Designing a nanobody against the hydrolase BaeB

This site on BaeB, a probable zinc-dependent hydrolase of polyketide biosynthesis, mixes nonpolar side chains with charged groups and exposed loop backbone. A binder has to cover the greasy parts while compensating any polar group that it takes away from water.

Target sequence: MRIRANNPSPMTLTGTNTYVLTSRDDTAAVIVDPGPELAEHRERFLAEVGDRRLAGIVLTHQHADHSEMLGSVADWAPEVPVYAVLDRFARHTPPVADGDRIVFGDDPLDVIEVVATPGHTGDSISLLHDGVLYSGDTILGEGTTIVTHPEGSLGDYLVSLDRLRELYDSGAYARIEPAHGPTIDSPAEVIDHYRDHRRERIAQVRAALEQGATTAAEVCDIVYHDVDPRVRGAAEQIVRAQLSYLGALSPDDA

Starting nanobody: EVQLVESGGRLVRTGGSLRLSCAASGFTFSLYPMGWFRQAPGKEREVVAAIGNDGSSTWHADSVKGRFTISRDNAKNTVYLQMNSLKPEDTAVYYCAAFEGLHRGGPLVDYWGQGTQVTVSS

The two are predicted to dock like this:
Amino acid sequence: MRIRANNPSPMTLTGTNTYVLTSRDDTAAVIVDPGPELAEHRERFLAEVGDRRLAGIVLTHQHADHSEMLGSVADWAPEVPVYAVLDRFARHTPPVADGDRIVFGDDPLDVIEVVATPGHTGDSISLLHDGVLYSGDTILGEGTTIVTHPEGSLGDYLVSLDRLRELYDSGAYARIEPAHGPTIDSPAEVIDHYRDHRRERIAQVRAALEQGATTAAEVCDIVYHDVDPRVRGAAEQIVRAQLSYLGALSPDDA
Amino acid sequence: EVQLVESGGRLVRTGGSLRLSCAASGFTFSLYPMGWFRQAPGKEREVVAAIGNDGSSTWHADSVKGRFTISRDNAKNTVYLQMNSLKPEDTAVYYCAAFEGLHRGGPLVDYWGQGTQVTVSS
């Protein structure tokens, strides 16, 4: 059911995880995050679908390593509904919203529940199905999720983490299948780690401001010393998200 | 307090082998991708190898592929770099790093070690 795309970079280590979900009677399938436009990747996830009816494609968020395959969807799945928050990705169905249910089979458990989890992007969703959370990039199996400004929102992200922790505590899911990295069998530990890491990073940004830093670049020099020039831009966007959360983002950095 | 402590750097001859270790503490080691960087005199610091949380995924720079192998032991909170067929060009300070996140242009480092010197003599 997990099909990993061969789209590595120096730091992705692993490619994007596409998931193929099947109905209880094994007659229908849904694809979650079809990934990059790689013919080999499409061949592999379609082979996993096999003779089943492809009942839908679900996109967790807009980023190209999840969505690029949709550029050719008229060729490989012309009649299949595409479920997404953004109208430009939705096909043969209205855009989805928080609390929507995607029914793909005859069994009462052949349902995917949409949970809005903005923060990484504004259109980020997570999916509940059969005691599993498909988290997209909201929670990863490796490292921590990147939250930038203006594409993301640290405030929204922290609210989304709290909501996912509440759903876990209520028994809505037992494990997380992320869009990158391995299965998470200890959701509470990972969510708490993400929260603690954010608290530590915010404290570092506050300390930089107290030392007299005023711009995202100056804060970045303190918090991300010795950063590779190739990722300096991303590091500054992360710092801008933190400054925006603190109400300290200058007009020049906005 | 987060600490990454490298060890094992020393002088070796061309063609020799060396194993670097990095002992980690103060954070949940198994939740961080780890890597090795190096910085030769007068050069930019560069990523040499990286390894995912559970050790199942690795990446190596082209300049060291086939000669260096990254590994980790999560029970011991330790990441390793096995360095074989060493060349004078491998002379550098080697840094252990814990990565915050994955980005298209490369690693975002959350924590750095202090470095260990590797010198390869002709």
């Amino acid at each position: 059911m997990r099909i990993r795309a061969n789209n590595p970079s120096p730091m992705t280590l692993t490619g994007t995880n596409t998931y193929v979900l099947t109905s209880r009677d094994d007659t229908a399938a849904v694809i979650v995050d079809p990934g990059p436009e790689l013919a080999e990747h499409r061949e592999r996830f379609l082979a996993e679908v096999g003779d089943r009816r492809l009942a839908g494609i679900v996109l967790t968020h807009q980023h190209a390593d999840h969505s690029e395959m949709l550029g050719s969807v008229a060729d490989w799945a012309p009649e299949v509904p595409v479920y997404a928050v953004l109208d430009r990705f939705a096909r043969h169905t209205p855009p989805v919203a928080d609390g929507d249910r995607i029914v793909f089979g005859d069994d009462p458990l052949d349902v995917i529940e949409v949970v809005a989890t903005p923060g990484h992007t504004g259109d980020s969703i997570s999916l509940l199905h059969d005691g599993v959370l498909y988290s997209g990039d909201t929670i990863l199996g490796e490292g921590t999720t990147i939250v930038t400004h203006p594409e993301g929102s640290l405030g929204d992200y922290l609210v989304s983490l709290d909501r996912l922790r509440e759903l876990y505590d209520s028994g809505a899911y037992a494990r997380i299948e992320p869009a990158h990295g391995p299965t998470i069998d200890s959701p509470a530990e990972v969510i708490d780690h993400y929260r603690d890491h954010r608290r530590e990073r915010i404290a570092q940004v506050r300390a930089a401001l107290e030392q007299g830093a005023t711009t995202a670049a100056e804060v970045c020099d303190i918090v991300y010393h010795d950063v590779d020039p190739r990722v300096r831009g991303a590091a500054e966007q992360i710092v801008r998200a933190q400054l925006s959360y603190l109400g300290a983002l200058s007009p020049d950095d906005a | 307090e987060v600490q990454l402590v490298e060890s094992g750097g020393r002088l070796v001859r061309t063609g020799g082998s060396l194993r670097l270790s990095c002992a980690a503490s103060g954070f949940t080691f198994s939740l961080y991708p780890m890597g090795w960087f190096r910085q030769a005199p007068g050069k930019e610091r560069e990523v040499v190898a990286a390894i995912g949380n559970d050790g199942s995924s690795t990446w190596h720079a082209d300049s060291v592929k086939g000669r260096f192998t990254i590994s980790r032991d999560n029970a011991k909170n330790t990441v390793y770099l096995q360095m074989n067929s060493l060349k004078p060009e491998d002379t550098a300070v080697y840094y252990c790093a814990a990565f915050e996140g994955l980005h298209r242009g490369g690693p975002l480092v959350d924590y750095w070690g202090q470095g260990t010197q590797v010198t390869v003599s002709s």

All structures and binding changes described here are computed, and none has been measured. Residues are numbered sequentially along each chain, without an antibody numbering scheme. Each variant makes changes to the incumbent, the best binder so far.

1. L31V and R104T: keep or toss? Binder Leu31 in CDR1 rests on target His193, and Arg104 in CDR3 grazes target Ser9. Prediction: toss; binding is far worse. No reliable complex emerges, so contacts cannot show which change is responsible.

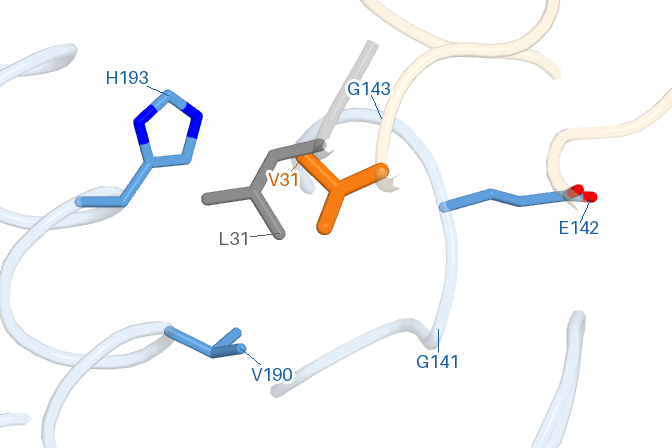
L31V with target Glu142, Val190 and His193; close-ups show the old side chain in gray, the new in orange and target residues in blue. Here and below, any dashes link polar atoms that lie close in one sampled model; only those that persist from model to model count as bonds in the text.

2. Are P33I and G105L tolerated without loss of predicted affinity? Binder Pro33 in CDR1 lies against target Glu142 and Gly143, while Gly105 in CDR3 skims target Arg230 and Val231. Prediction: yes, and affinity even improves, so both carry forward. Ile33 keeps the old contacts and adds target Leu13, whereas Leu105 remains peripheral. The added nonpolar contact is a plausible cause, though neither change is tested alone.

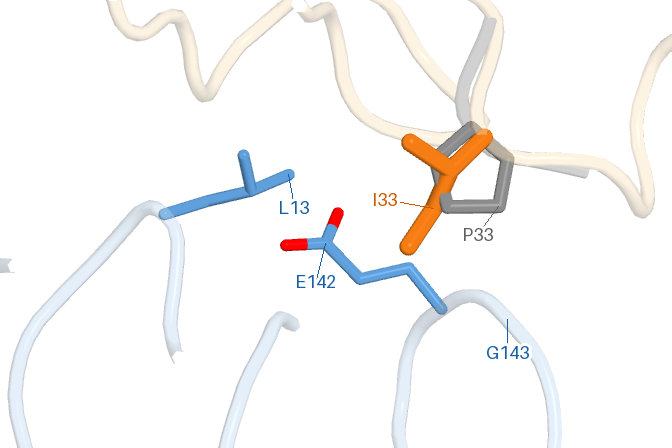
P33I with target Leu13, Glu142 and Gly143.

3. Do T28P and L108I reduce the binder's modelled hold? Its Thr28 in CDR1 has no lasting contact, and Leu108 in CDR3 meets target Ile146, Val231 and Ala235. Prediction: no, the hold becomes firmer, and this is the new incumbent. Ile108 trades Ala235 for target Tyr224 and Ile238, Pro28 brushes target His193, and binder Trp59 gains target Pro8, Ser9 and Leu13. Isoleucine's branching may suit the hydrophobic patch better, although Pro28 could contribute.

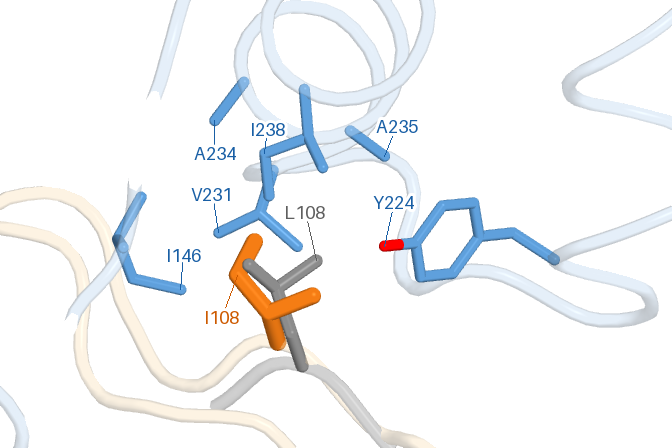
L108I with target Ile146, Tyr224, Val231 and Ile238.

4. Y32W and R104P: keep or toss? Binder Tyr32 in CDR1 contacts target His193, and Arg104 now leans on target Met11. Prediction: toss; binding worsens. Trp32 adds target His197 and Pro104 retains Met11, but binder Glu100 loses its backbone-to-backbone hydrogen bond with target Thr144, and Ile108 leaves target Ile146. Either change may displace CDR3.

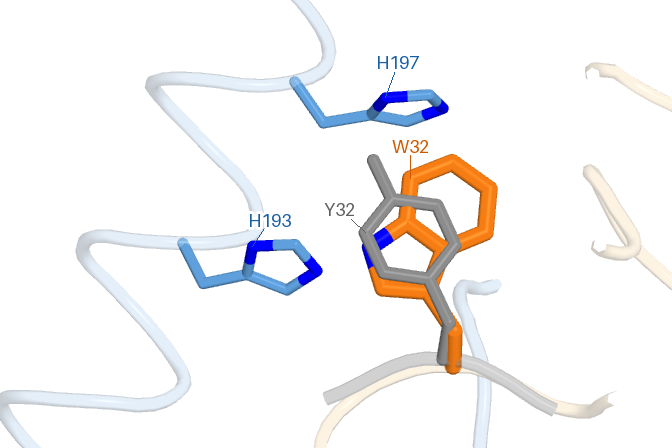
Y32W with target His193 and His197.

5. Are Y32Q, D54N and L105I tolerated without loss of computed affinity? Binder Tyr32 touches target His193, Asp54 in CDR2 sits near the like charge of target Glu142, and Leu105 grazes target Arg230 and Val231. Prediction: no, affinity falls, and the incumbent stays. Asn54 removes the charge conflict and Ile105 fits more closely, but Gln32 finds no steady partner. Losing the ring contact, along with hydrogen-bond rearrangements in CDR3, may outweigh those gains.

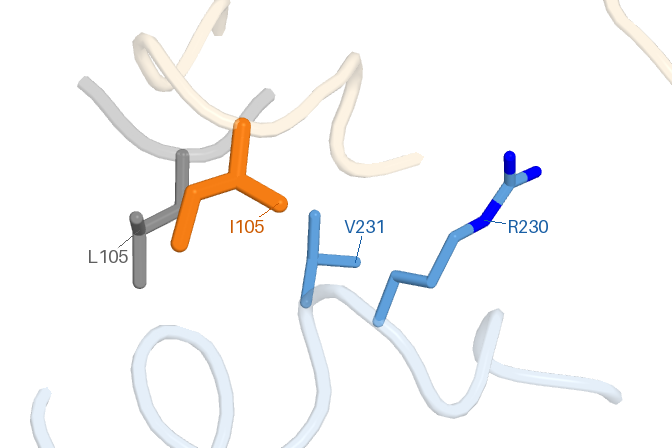
L105I with target Arg230 and Val231.

6. Do W59V and E100V loosen the predicted hold? Binder Trp59 in CDR2 covers target Pro8, Ser9, Pro10 and Leu13. Glu100 in CDR3 forms a salt bridge with target Arg201, hydrogen-bonds to target Thr144 and Tyr224, and lies against target His197. Prediction: yes, greatly, so both are dropped. Val59 reaches only Pro10 and Leu13, and Val100 keeps only its backbone bonds to Thr144. Valine probably lacks the breadth for one position and the charge for the other.

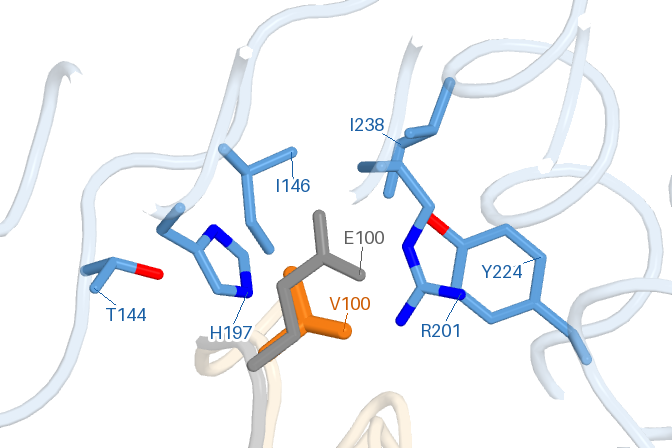
E100V with target Thr144, His197, Arg201 and Tyr224.

7. The reversions P28T and I33P: keep or toss? Binder Pro28 brushes target His193, and Ile33 contacts target Leu13, Glu142 and Gly143. Prediction: toss; binding worsens. Thr28 hardly reaches target Glu189, and binder Pro33 and Trp59 both lose Leu13. This supports the value of covering that leucine, without isolating it.

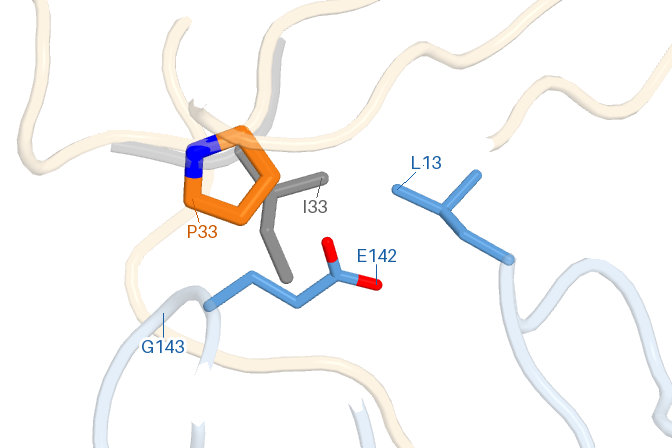
I33P with target Leu13, Glu142 and Gly143.

8. Are Y32G, L102Q and P107L tolerated without loss of modelled affinity? Binder Tyr32 rests on target His193. In CDR3, Leu102 nestles against target Pro10, Met11 and Leu13, and Pro107 skims target Pro10 and Val231. Prediction: no, affinity drops sharply, and the incumbent stands. The binder cannot be placed with confidence, so blaming the loss of a ring and a nonpolar contact is conjecture.

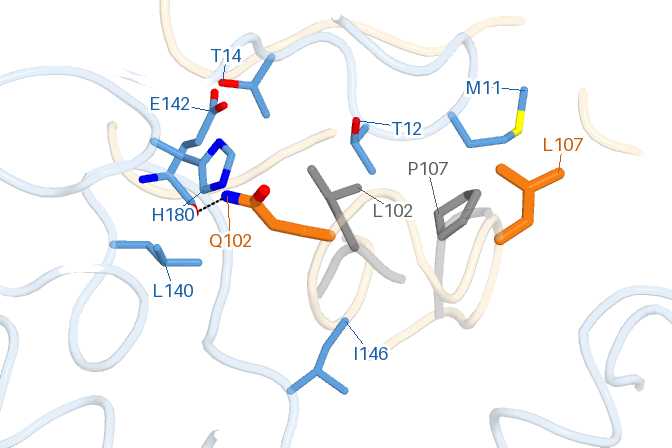
L102Q and P107L with target Met11, Thr14, Glu142 and Ile146.

9. Do I33K and N53K reduce the computed hold? Binder Ile33 touches target Leu13, Glu142 and Gly143, while Asn53 in CDR2 meets Glu142 and hydrogen-bonds to the Gly143 backbone. Prediction: yes, severely, and neither is kept. No trustworthy pose results. Despite the nearby glutamate, the lysines may be too long or too costly to strip of water.

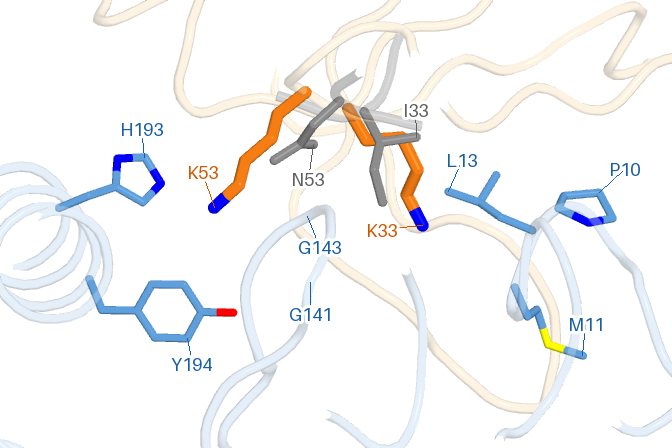
I33K and N53K with target Leu13, Gly141, Gly143 and His193.

10. L31F, Y32W and D110L: keep or toss? Binder Leu31 and Tyr32 share target His193, while Asp110 in CDR3 hydrogen-bonds to target His197 and pairs with target Arg201. Prediction: keep; binding improves, and all three join the incumbent. Phe31 spans target Glu189 and His193, Trp32 moves to His197, and Leu110 lies along Arg201 and target Tyr224. Binder Glu100 loses some hydrogen bonding but gains a salt bridge to target Arg198, as framework Arg45 does to target Asp226. Broader coverage of the helices may repay the lost polar contacts. Y32W also appears in the weaker variant 4, so the accompanying changes matter.

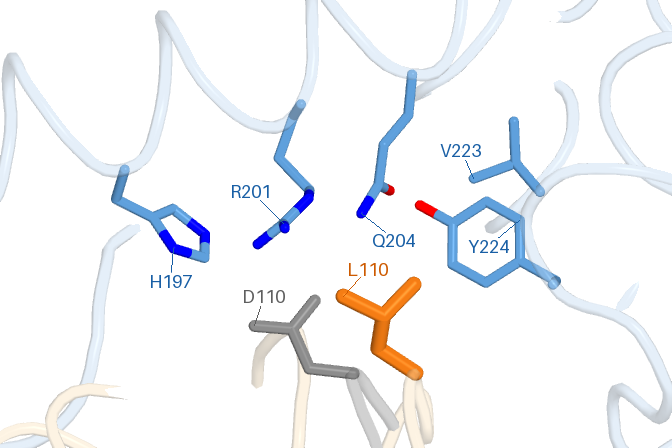
D110L with target His197, Arg201 and Tyr224.

11. Are W32L, I33H and I108K tolerated without loss of expected affinity? Binder Trp32 contacts target His197, Ile33 bridges target Leu13 and the Glu142 loop, and Ile108 sits among target Ile146, Tyr224, Val231, Ala234 and Ile238. Prediction: no, much affinity is lost, and all are discarded. There is no dependable structure to explain this, though a charged lysine in a hydrophobic patch is a likely liability.

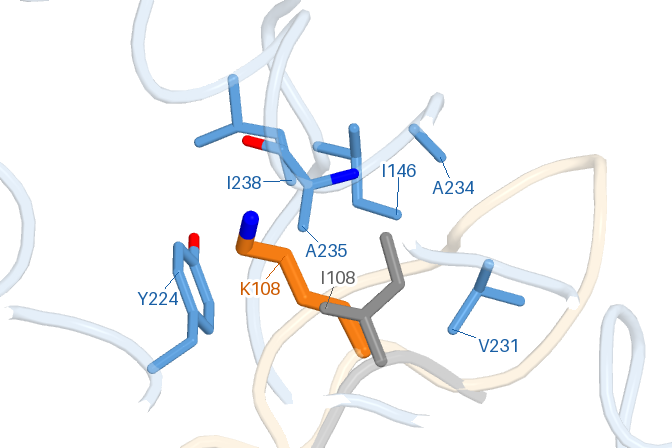
I108K, with the variant laid onto the earlier design's pose, among target Ile146, Tyr224, Val231 and Ile238.

12. Do R104V and G106S weaken the modelled hold? In the binder's CDR3, Arg104 lightly touches target Met11, and Gly106 grazes target Val231. Prediction: yes, the hold is reduced, so the incumbent remains. Val104 makes a backbone hydrogen bond with Met11 and meets target Leu13, and Ser106 bonds to target Arg230. However, binder Ile33 and Ser57 lose target Glu142, suggesting that the local gains come with a costly shift elsewhere.

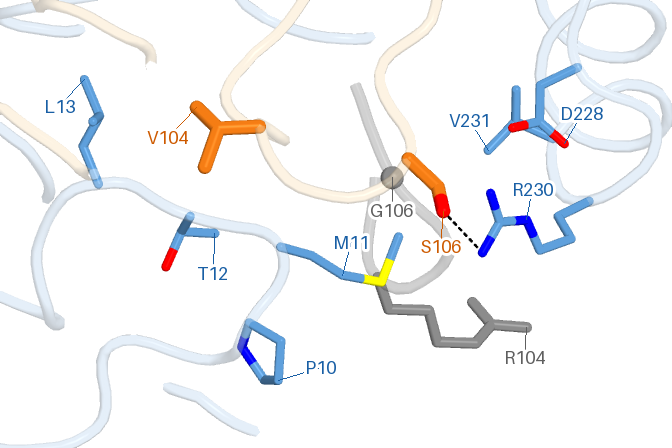
R104V and G106S, with the old binder laid onto the new pose, beside target Met11, Leu13, Arg230 and Val231.

13. L102I and P107W: keep or toss? Binder Leu102 covers target Pro10, Met11 and Leu13, and binder Pro107 also rests on Pro10. Prediction: toss; binding worsens. Ile102 gives up Pro10, while Trp107 touches Pro10 and Leu13. The contacts do not clearly explain the decline, though the bulky ring may crowd the loop.

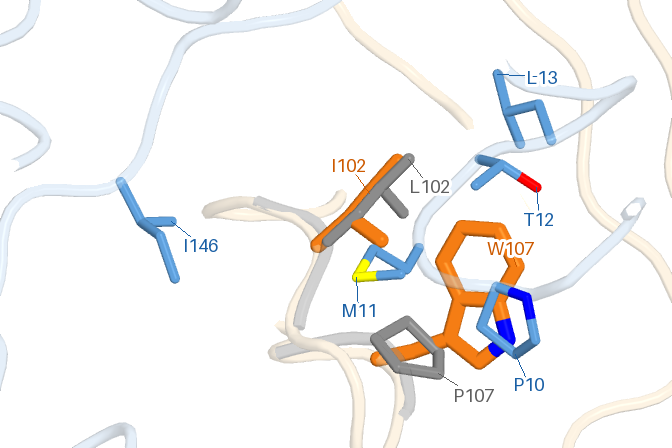
L102I and P107W with target Pro10, Met11 and Leu13.

14. Are F31P and I108L tolerated without loss of predicted affinity? Binder Phe31 spans target Glu189 and His193, and Ile108 occupies the patch around target Ile146. Prediction: no, affinity falls steeply, and both are rejected. Pro31 keeps only His193, while Leu108 gains target Ala235 but loses target Tyr224, Ala234 and Ile238. Poorer packing at both places probably contributes, echoing variant 3 at position 108.

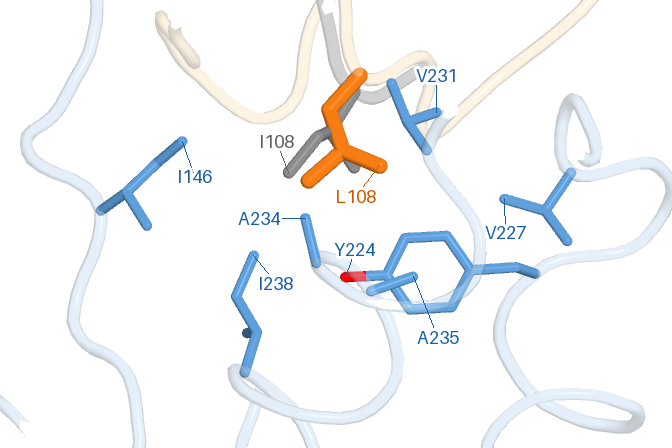
I108L with target Ile146, Tyr224, Ala235 and Ile238.

15. Do F31L and W32I reduce the computed hold? Binder Phe31 lies on target Glu189 and His193, and Trp32 on target His197. Prediction: yes, the hold weakens, and the incumbent is retained. Both new side chains reach only His193, suggesting that large rings cover this helix better.

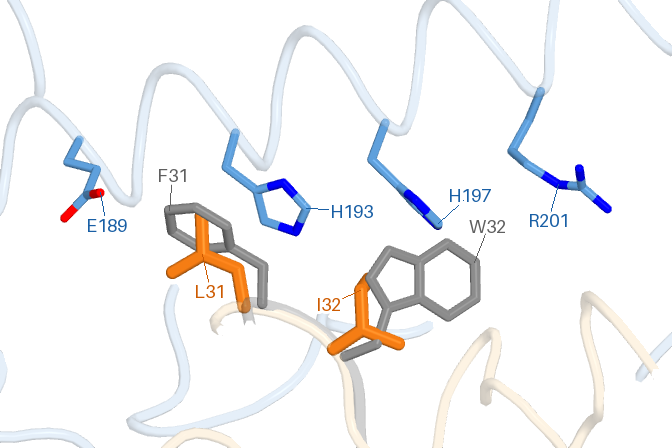
F31L and W32I with target Glu189, His193 and His197.

The best design overall is variant 10, predicted to bind far better than the start, with a confidently modelled interface. It carries T28P, L31F, Y32W, P33I, G105L, L108I and D110L.

Final nanobody: EVQLVESGGRLVRTGGSLRLSCAASGFPFSFWIMGWFRQAPGKEREVVAAIGNDGSSTWHADSVKGRFTISRDNAKNTVYLQMNSLKPEDTAVYYCAAFEGLHRLGPIVLYWGQGTQVTVSS

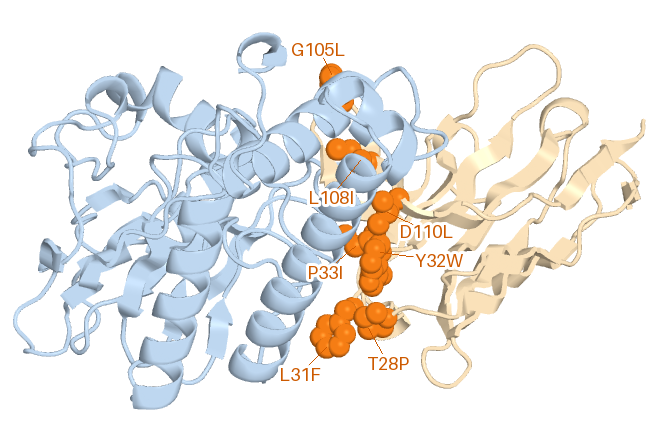
The final complex, with the target pale blue, the binder pale orange and side chains that differ from the start as orange spheres.

The predictions favor well-fitted nonpolar side chains supported by polar anchors, although the changes come in groups and individual roles are inferred. In CDR1, they favor aromatics at 31 and 32 along the target helix from Glu189 to His197, and isoleucine at 33 reaching target Leu13. Binder Trp59 and Leu102 cover the target loop around Pro10, Ile108 fills the patch around target Ile146 and Ile238, and Leu110 lies against target Arg201 and Tyr224. Polar side chains appear useful at binder Glu100, facing target arginines, at Asn53, facing loop backbone, and at Arg45, facing target Asp226. The predictions argue against variants that shrink the aromatics, replace Glu100 with valine, or put polar or charged groups at binder positions 33, 102 and 108.